Refining a minibinder against the strands of YabP

An exposed beta strand poses a chemical problem. Its backbone amides and charged side chains are well served by water, so a binder must repay the cost of displacing that water while also fitting the nonpolar groups between them. Here the strands belong to YabP, a sporulation protein from Bacillaceae, and the binder has 85 residues. Every structure and outcome below is computed, and none has been confirmed by experiment.

Target sequence: MQFDANGYKNERDRERDHELKLVNRRRMELTGVKDVDSFDTEEFLLQTTLGYLVVRGENLHMKNLNVEEGLLTIQGKIEAFSYIDDHQGNKGKGFLSKIFK

Starting binder: SEEEEEEIEKEAKEYMEKIKKLKEEYDKIEGVSVSVEEDEDGLFSFRLRTPDDEVTVTVSKKRLRLMLRLMIFYYKLIKKALEEQ

Folding the sequences together gives this model.
Amino acid sequence: MQFDANGYKNERDRERDHELKLVNRRRMELTGVKDVDSFDTEEFLLQTTLGYLVVRGENLHMKNLNVEEGLLTIQGKIEAFSYIDDHQGNKGKGFLSKIFK
Amino acid sequence: SEEEEEEIEKEAKEYMEKIKKLKEEYDKIEGVSVSVEEDEDGLFSFRLRTPDDEVTVTVSKKRLRLMLRLMIFYYKLIKKALEEQ
């Protein structure tokens, strides 16, 4: 039996679940948000426990953000959202590679 | 490490000074209520209340830059909305 720094045997610590709830394309409720990399009224770039997430729309703004709890609510007209899987070194070229060939 | 904690404290102080100055600009806007508070757990909360909306941003000390960026973002949105009235 092995112990980590806080006294538990643990081989797989899990970060918070990432959930996305879209309500009427006017409100997006997110869990598992690790950070907000960029934002403006047309685009948000978020770090989540499952990777980067791009949210696109019009008149977007954050209603509630609690980074320590990983909670984020975005309001506005939600047009699209996409996950990007090119942040790991062994993944190679992902989303951007498909666009640029 | 002590060096990492000192750097975080220095940056937090710098960002808090900017946040306080921006709050003073918010305070000049009628119909808008803004608070920036630190709770007992060391978390910082920006709360913005307008007649139509209420916004809450809660971050740790090391993310005060994000709070400032959000405050600037909302300040610009509010000023633009007032110009269109």

At the start, the binder's third strand pairs with target residues Lys63 to Val67, and its second helix lies across target Val36, Phe39, His61 and Met62. Each step makes replacements in the binder and is compared with the working design, the best one so far.

The first step is Arg63Asn/Tyr74Phe, and the variant's predicted affinity is far lower than that of the start. Binder Arg63 had formed a salt bridge with target Asp35, while Tyr74 had touched target His61 and hydrogen bonded to the Met62 backbone. The variant cannot be placed reliably on the target, and neither replacement can be singled out.

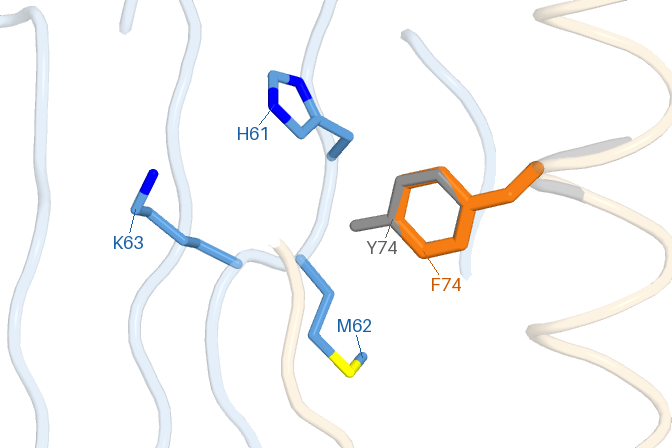
Tyr74Phe beside target His61, Met62 and Lys63, with the old side chain in gray, the new one in orange and target residues in blue. In every panel, a dashed line is a polar contact in that particular model; a bond that most other predictions lack is treated as absent in the text.

After Arg63His, the modelled interface is more stable. Histidine gives up the salt bridge to target Asp35 but still rests against target Val67. A compact ring may suit this loop better than a long, flexible cation, and an exposed salt bridge often earns little. His63 enters the working design.

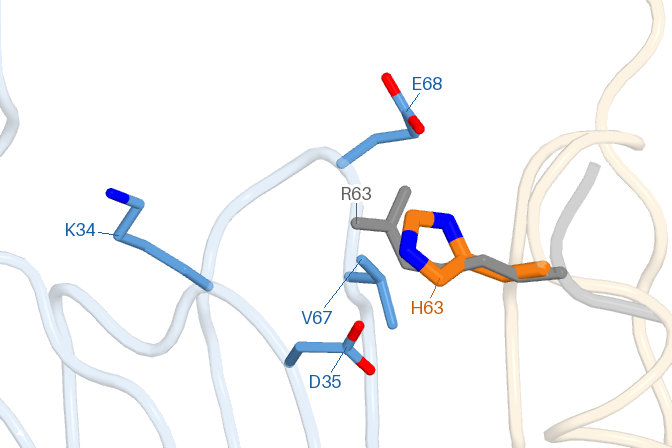
Arg63His near target Lys34, Asp35, Val67 and Glu68.

When Thr56Gln/Arg69Tyr is applied, contact with the target is expected to weaken. Binder position 56 keeps its backbone hydrogen bonds to target Lys63 and Leu65, and tyrosine meets target Phe39 as arginine did. The contacts offer no explanation, though threonine generally favors strands more than glutamine does.

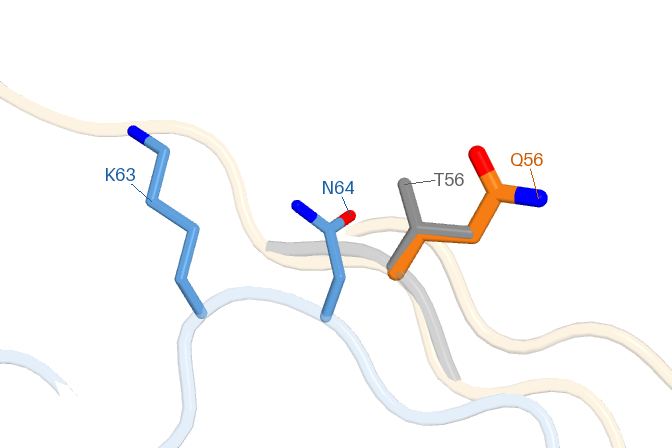
Thr56Gln beside target Lys63 and Asn64.

Predicted binding after Lys10Arg is about on par with the working design. Neither side chain, on the binder's first helix, makes lasting contact with the target, and the charge is conserved. Lysine stays.

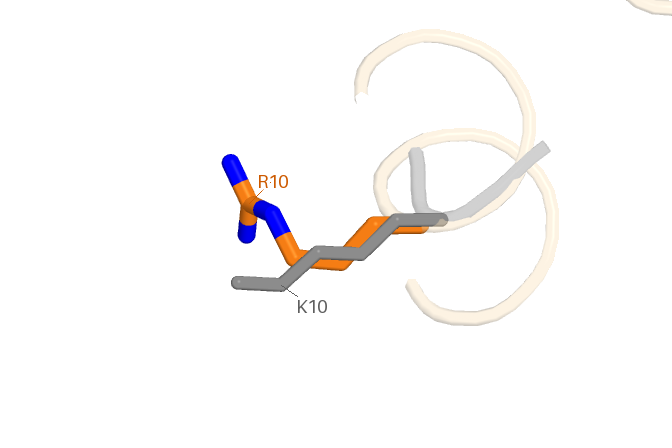
Lys10Arg, with no target residue close enough to draw.

Val57Ala/Val59Leu leaves the binder about as sticky as before in the prediction. These strand positions still touch target Leu65 and Val67, respectively. Binder Thr56 gains a hydrogen bond to target Asn64, while Tyr74 stops packing against target Met62. Shrinking one side chain may offset enlarging the other, and the pair is not kept.

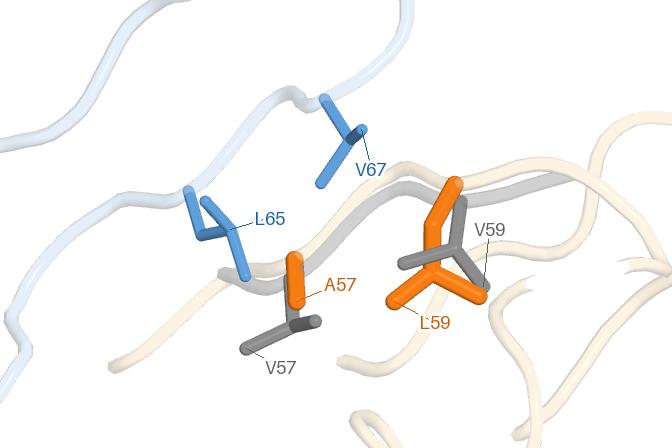
Val57Ala and Val59Leu beside target Leu65 and Val67.

Per the model, Val57Ile/Leu70Lys severely impairs recognition of the target. No dependable bound arrangement emerges. Binder Val57 had touched target Leu65, and helical Leu70 had lain against target Phe39 and Met62. Burying a lysine charge there is the likelier problem, although the pair does not isolate it.

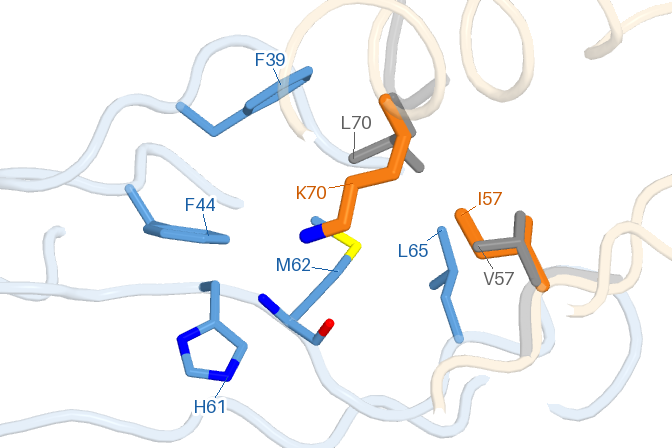
Val57Ile and Leu70Lys, laid onto the earlier design's pose, near target Phe39, Met62 and Leu65.

With Arg69Lys/Leu77Ala, computed affinity is lower. Lysine still reaches target Phe39, alanine loses leucine's faint touch on target Thr41, and binder Tyr74 comes away from target Met62. Lysine retains the charge but lacks the flat guanidinium group that can stack on a ring, which may contribute.

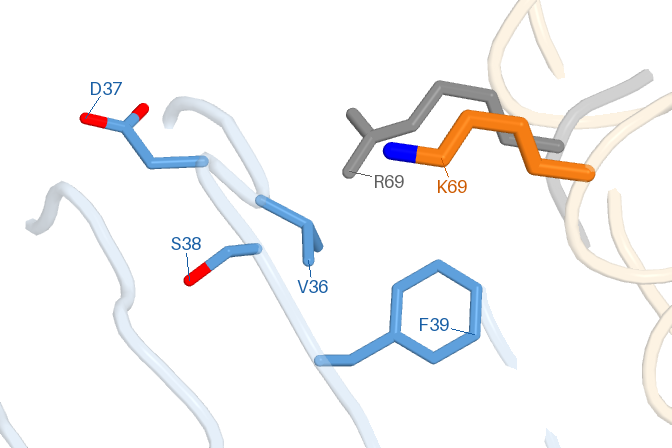
Arg69Lys beside target Val36, Asp37, Ser38 and Phe39.

The interface after Val57Met is predicted to be less stable. Methionine keeps valine's contact with target Leu65. Binder Thr56 again gains a hydrogen bond to target Asn64, and Tyr74 again loses its packing with target Met62. A long, flexible side chain may crowd this spot where a short one fits.

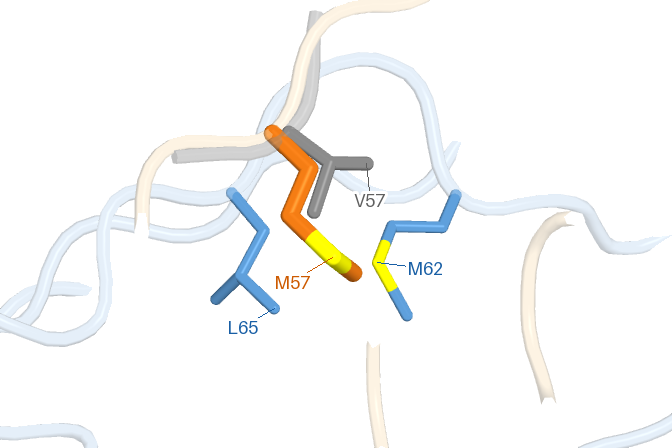
Val57Met beside target Met62 and Leu65.

With Arg69Asn, the hold on the target should weaken. Asparagine still touches target Phe39, but it is short and neutral. This lone replacement suggests that arginine's reach, flat cationic tip or helical preference matters, in keeping with the tyrosine and lysine variants.

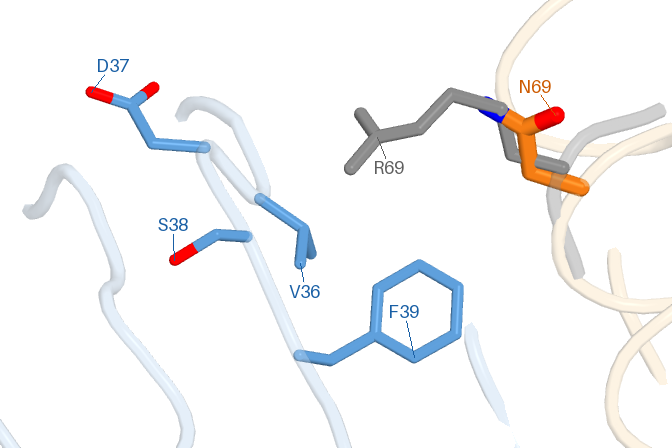
Arg69Asn beside target Val36, Asp37, Ser38 and Phe39.

Modelled binding after Arg69Tyr/Tyr74Gly is far worse than that of the working design. Binder Tyr69 remains against target Phe39, while Gly74 loses the contacts with target His61 and Met62. Glycine may also loosen the helix, but the blame cannot be divided.

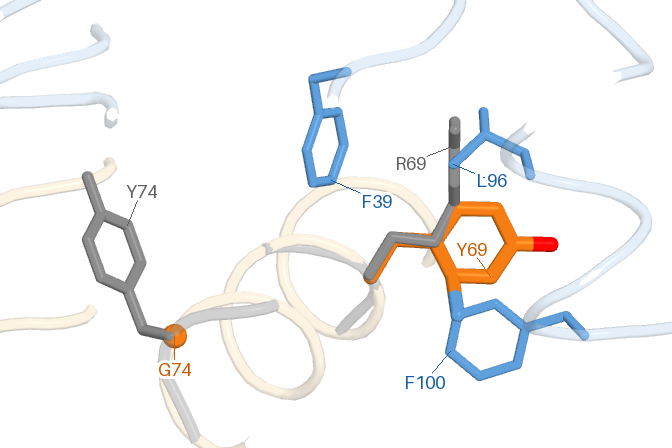
Arg69Tyr and Tyr74Gly, with the old binder laid onto the new pose, near target Phe39, Leu96 and Phe100.

Leu66Glu is predicted to make the binder far less sticky. Leucine, on the second helix, had nestled against target Val36 and Leu65, and the variant finds no convincing placement. A carboxylate here would probably shed its water with only hydrocarbon in return, close to the like charge of target Asp35.

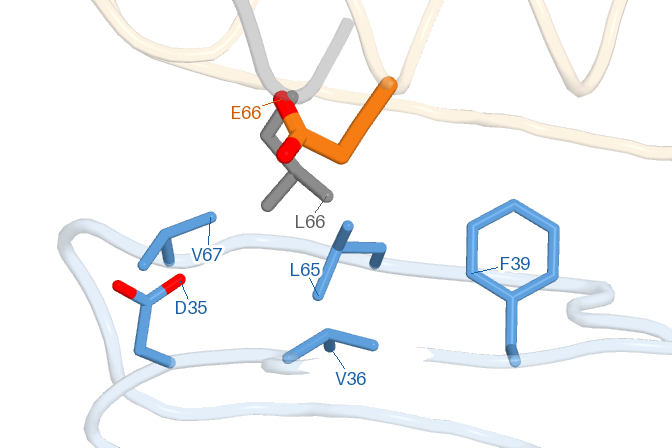
Leu66Glu among target Asp35, Val36, Phe39, Leu65 and Val67.

According to the model, Glu54Asp/Phe73Ser greatly impairs recognition. Binder position 54 loses its backbone hydrogen bond to target Lys63 and only grazes Lys63 and Asn64. Binder Phe73 had spanned target Phe39, Asp40, Thr41 and His61, whereas serine reaches just Phe39. Both strand and helix give up contact, so either could matter.

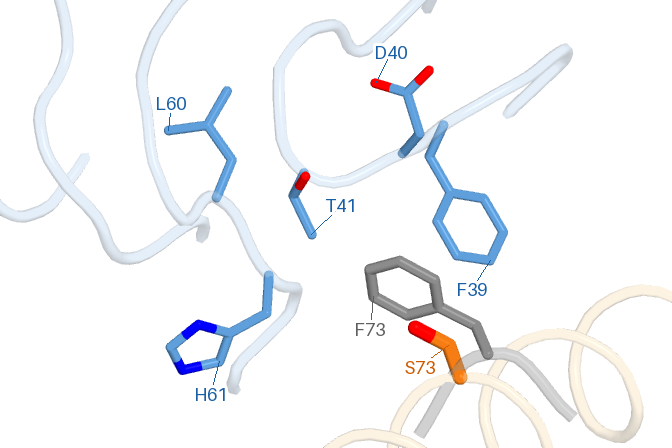
Phe73Ser beside target Phe39, Asp40, Thr41, Leu60 and His61.

The Thr56Glu/His63Arg variant has much lower predicted affinity. Binder position 56 retains its backbone bonds, and arginine restores the salt bridge with target Asp35. That bridge evidently does not rescue the design. Arginine already fared worse than histidine here, and glutamate, a poorer strand former than threonine, may add to the cost.

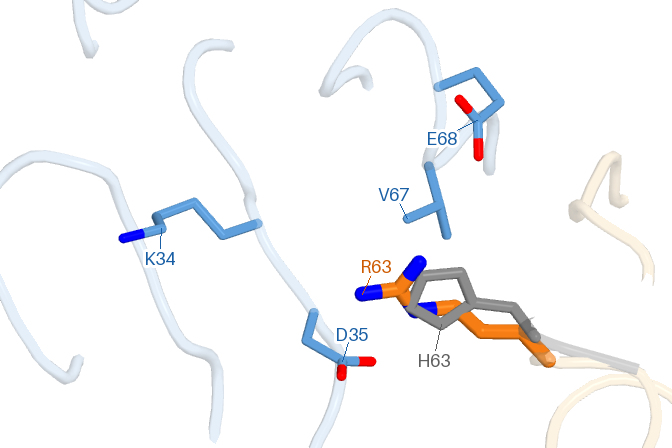
His63Arg near target Lys34, Asp35, Val67 and Glu68.

After Thr58Asn/His63Gln, the computed interface is less stable. Binder Asn58 preserves the backbone bonds to target Leu65 and Val67 and the contact with Asn66, and Gln63 still touches target Val67. Binder Tyr74 slips off target Met62. Losing either a strand-favoring branch or the histidine ring could be responsible.

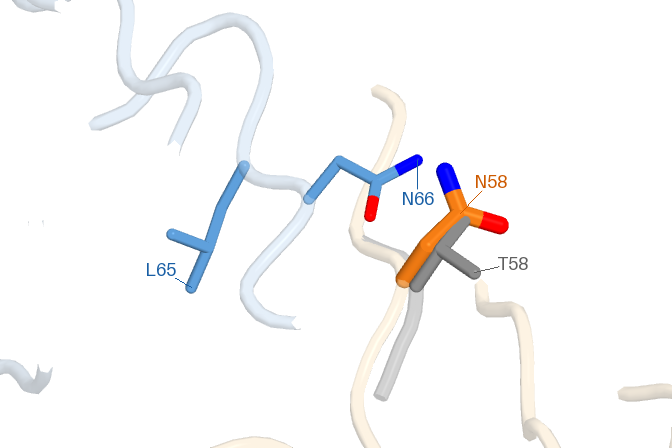
Thr58Asn beside target Leu65 and Asn66.

When Val57Ile/Ser60Gly is applied, the model expects contact to strengthen. Isoleucine stays against target Leu65, adding a carbon while keeping valine's beta branch. In the binder's loop, serine's packing and hydrogen bond with target Glu68 give way to a backbone hydrogen bond from glycine. Snugger packing or a more pliable turn could explain the gain, and both replacements join the working design.

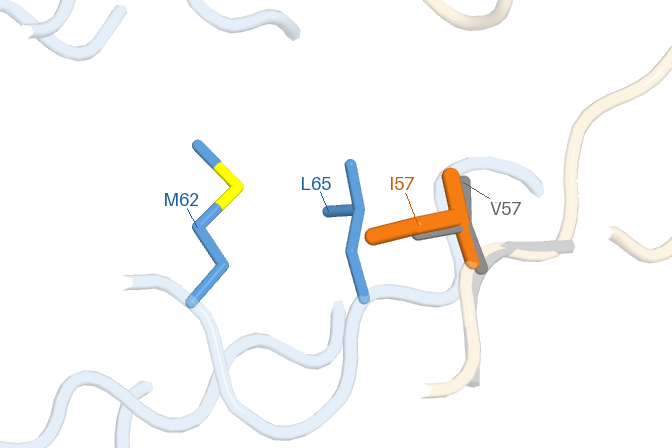
Val57Ile beside target Met62 and Leu65.

Binding after Glu54Gln/Phe73Tyr is predicted to be worse. Binder Gln54 keeps the backbone bond to target Lys63 but removes a negative charge near that lysine. Binder Tyr73 still covers target Phe39 and Asp40, and trades packing on Thr41 for a hydrogen bond to its backbone. The new bond may not repay the hydroxyl's lost water, or the missing charge may count.

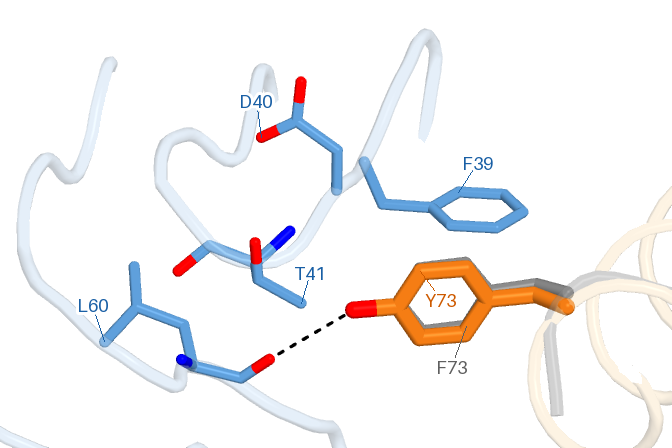
Phe73Tyr beside target Phe39, Asp40, Thr41 and Leu60.

Tyr74Asn/Glu84Ala makes the binder stickier in the prediction. Asparagine abandons tyrosine's contact with target His61 and its hydrogen bond to the Met62 backbone, while binder position 84 has no lasting contact in either form. The contacts do not explain the gain, but they suggest that Tyr74 is dispensable, so its lost packing in earlier steps need not have caused those outcomes. Both replacements are carried forward.

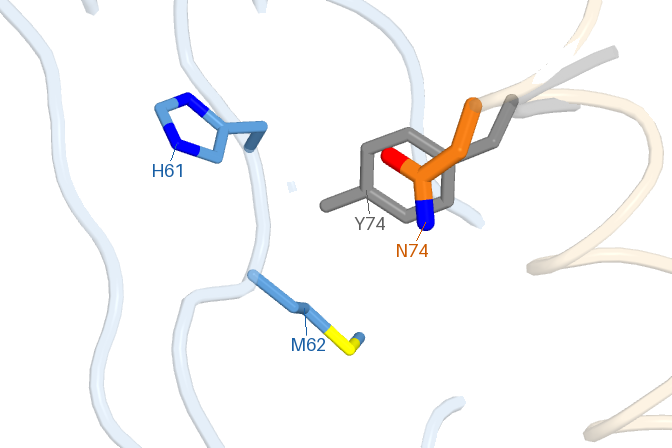
Tyr74Asn beside target His61 and Met62.

Per the model, Arg65Gly/Leu77Gln leaves recognition roughly intact. Binder position 65 stays clear of the target, and Gln77 brushes target Thr41 where leucine had brushed both Thr41 and His61. These helical positions appear peripheral, and the working design stays as it is.

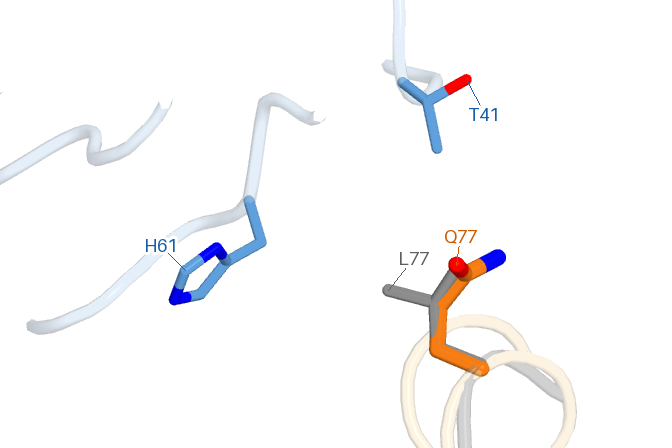
Leu77Gln near target Thr41 and His61.

The best design overall carries Val57Ile/Ser60Gly/Arg63His/Tyr74Asn/Glu84Ala. It is predicted to bind far better than the start, with a confidently modelled interface. In this complex, binder His63 also hydrogen bonds to target Asp35, and binder Asp53 engages target His61 as well as Lys63.

Final binder: SEEEEEEIEKEAKEYMEKIKKLKEEYDKIEGVSVSVEEDEDGLFSFRLRTPDDEVTITVGKKHLRLMLRLMIFNYKLIKKALEAQ

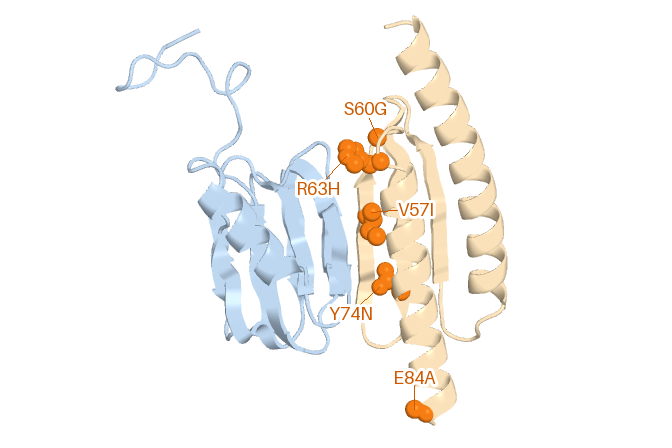
The whole final complex, with the target in pale blue, the binder in pale orange and side chains that differ from the start as orange spheres.

For this target, the predictions favor a paired strand backed by a largely nonpolar helix face. Binder positions 54, 56 and 58 supply backbone hydrogen bonds to target Lys63, Leu65 and Val67, with threonine the best-supported choice at 56 and 58. Binder Ile57 and Val59 cover target Leu65 and Val67, and the loop does best with Gly60, tested only alongside Ile57, and a compact His63. On the helix, the predictions favor leucine at 66 against target Val36, leucine at 70 against Phe39 and Met62, and both Arg69 and Phe73 against Phe39. They argue against charge at 66, methionine at 57 and asparagine at 69 and, from paired replacements only, against charge at 70 and serine or tyrosine at 73. An extra salt bridge or hydrogen bond is no assurance of a better predicted fit.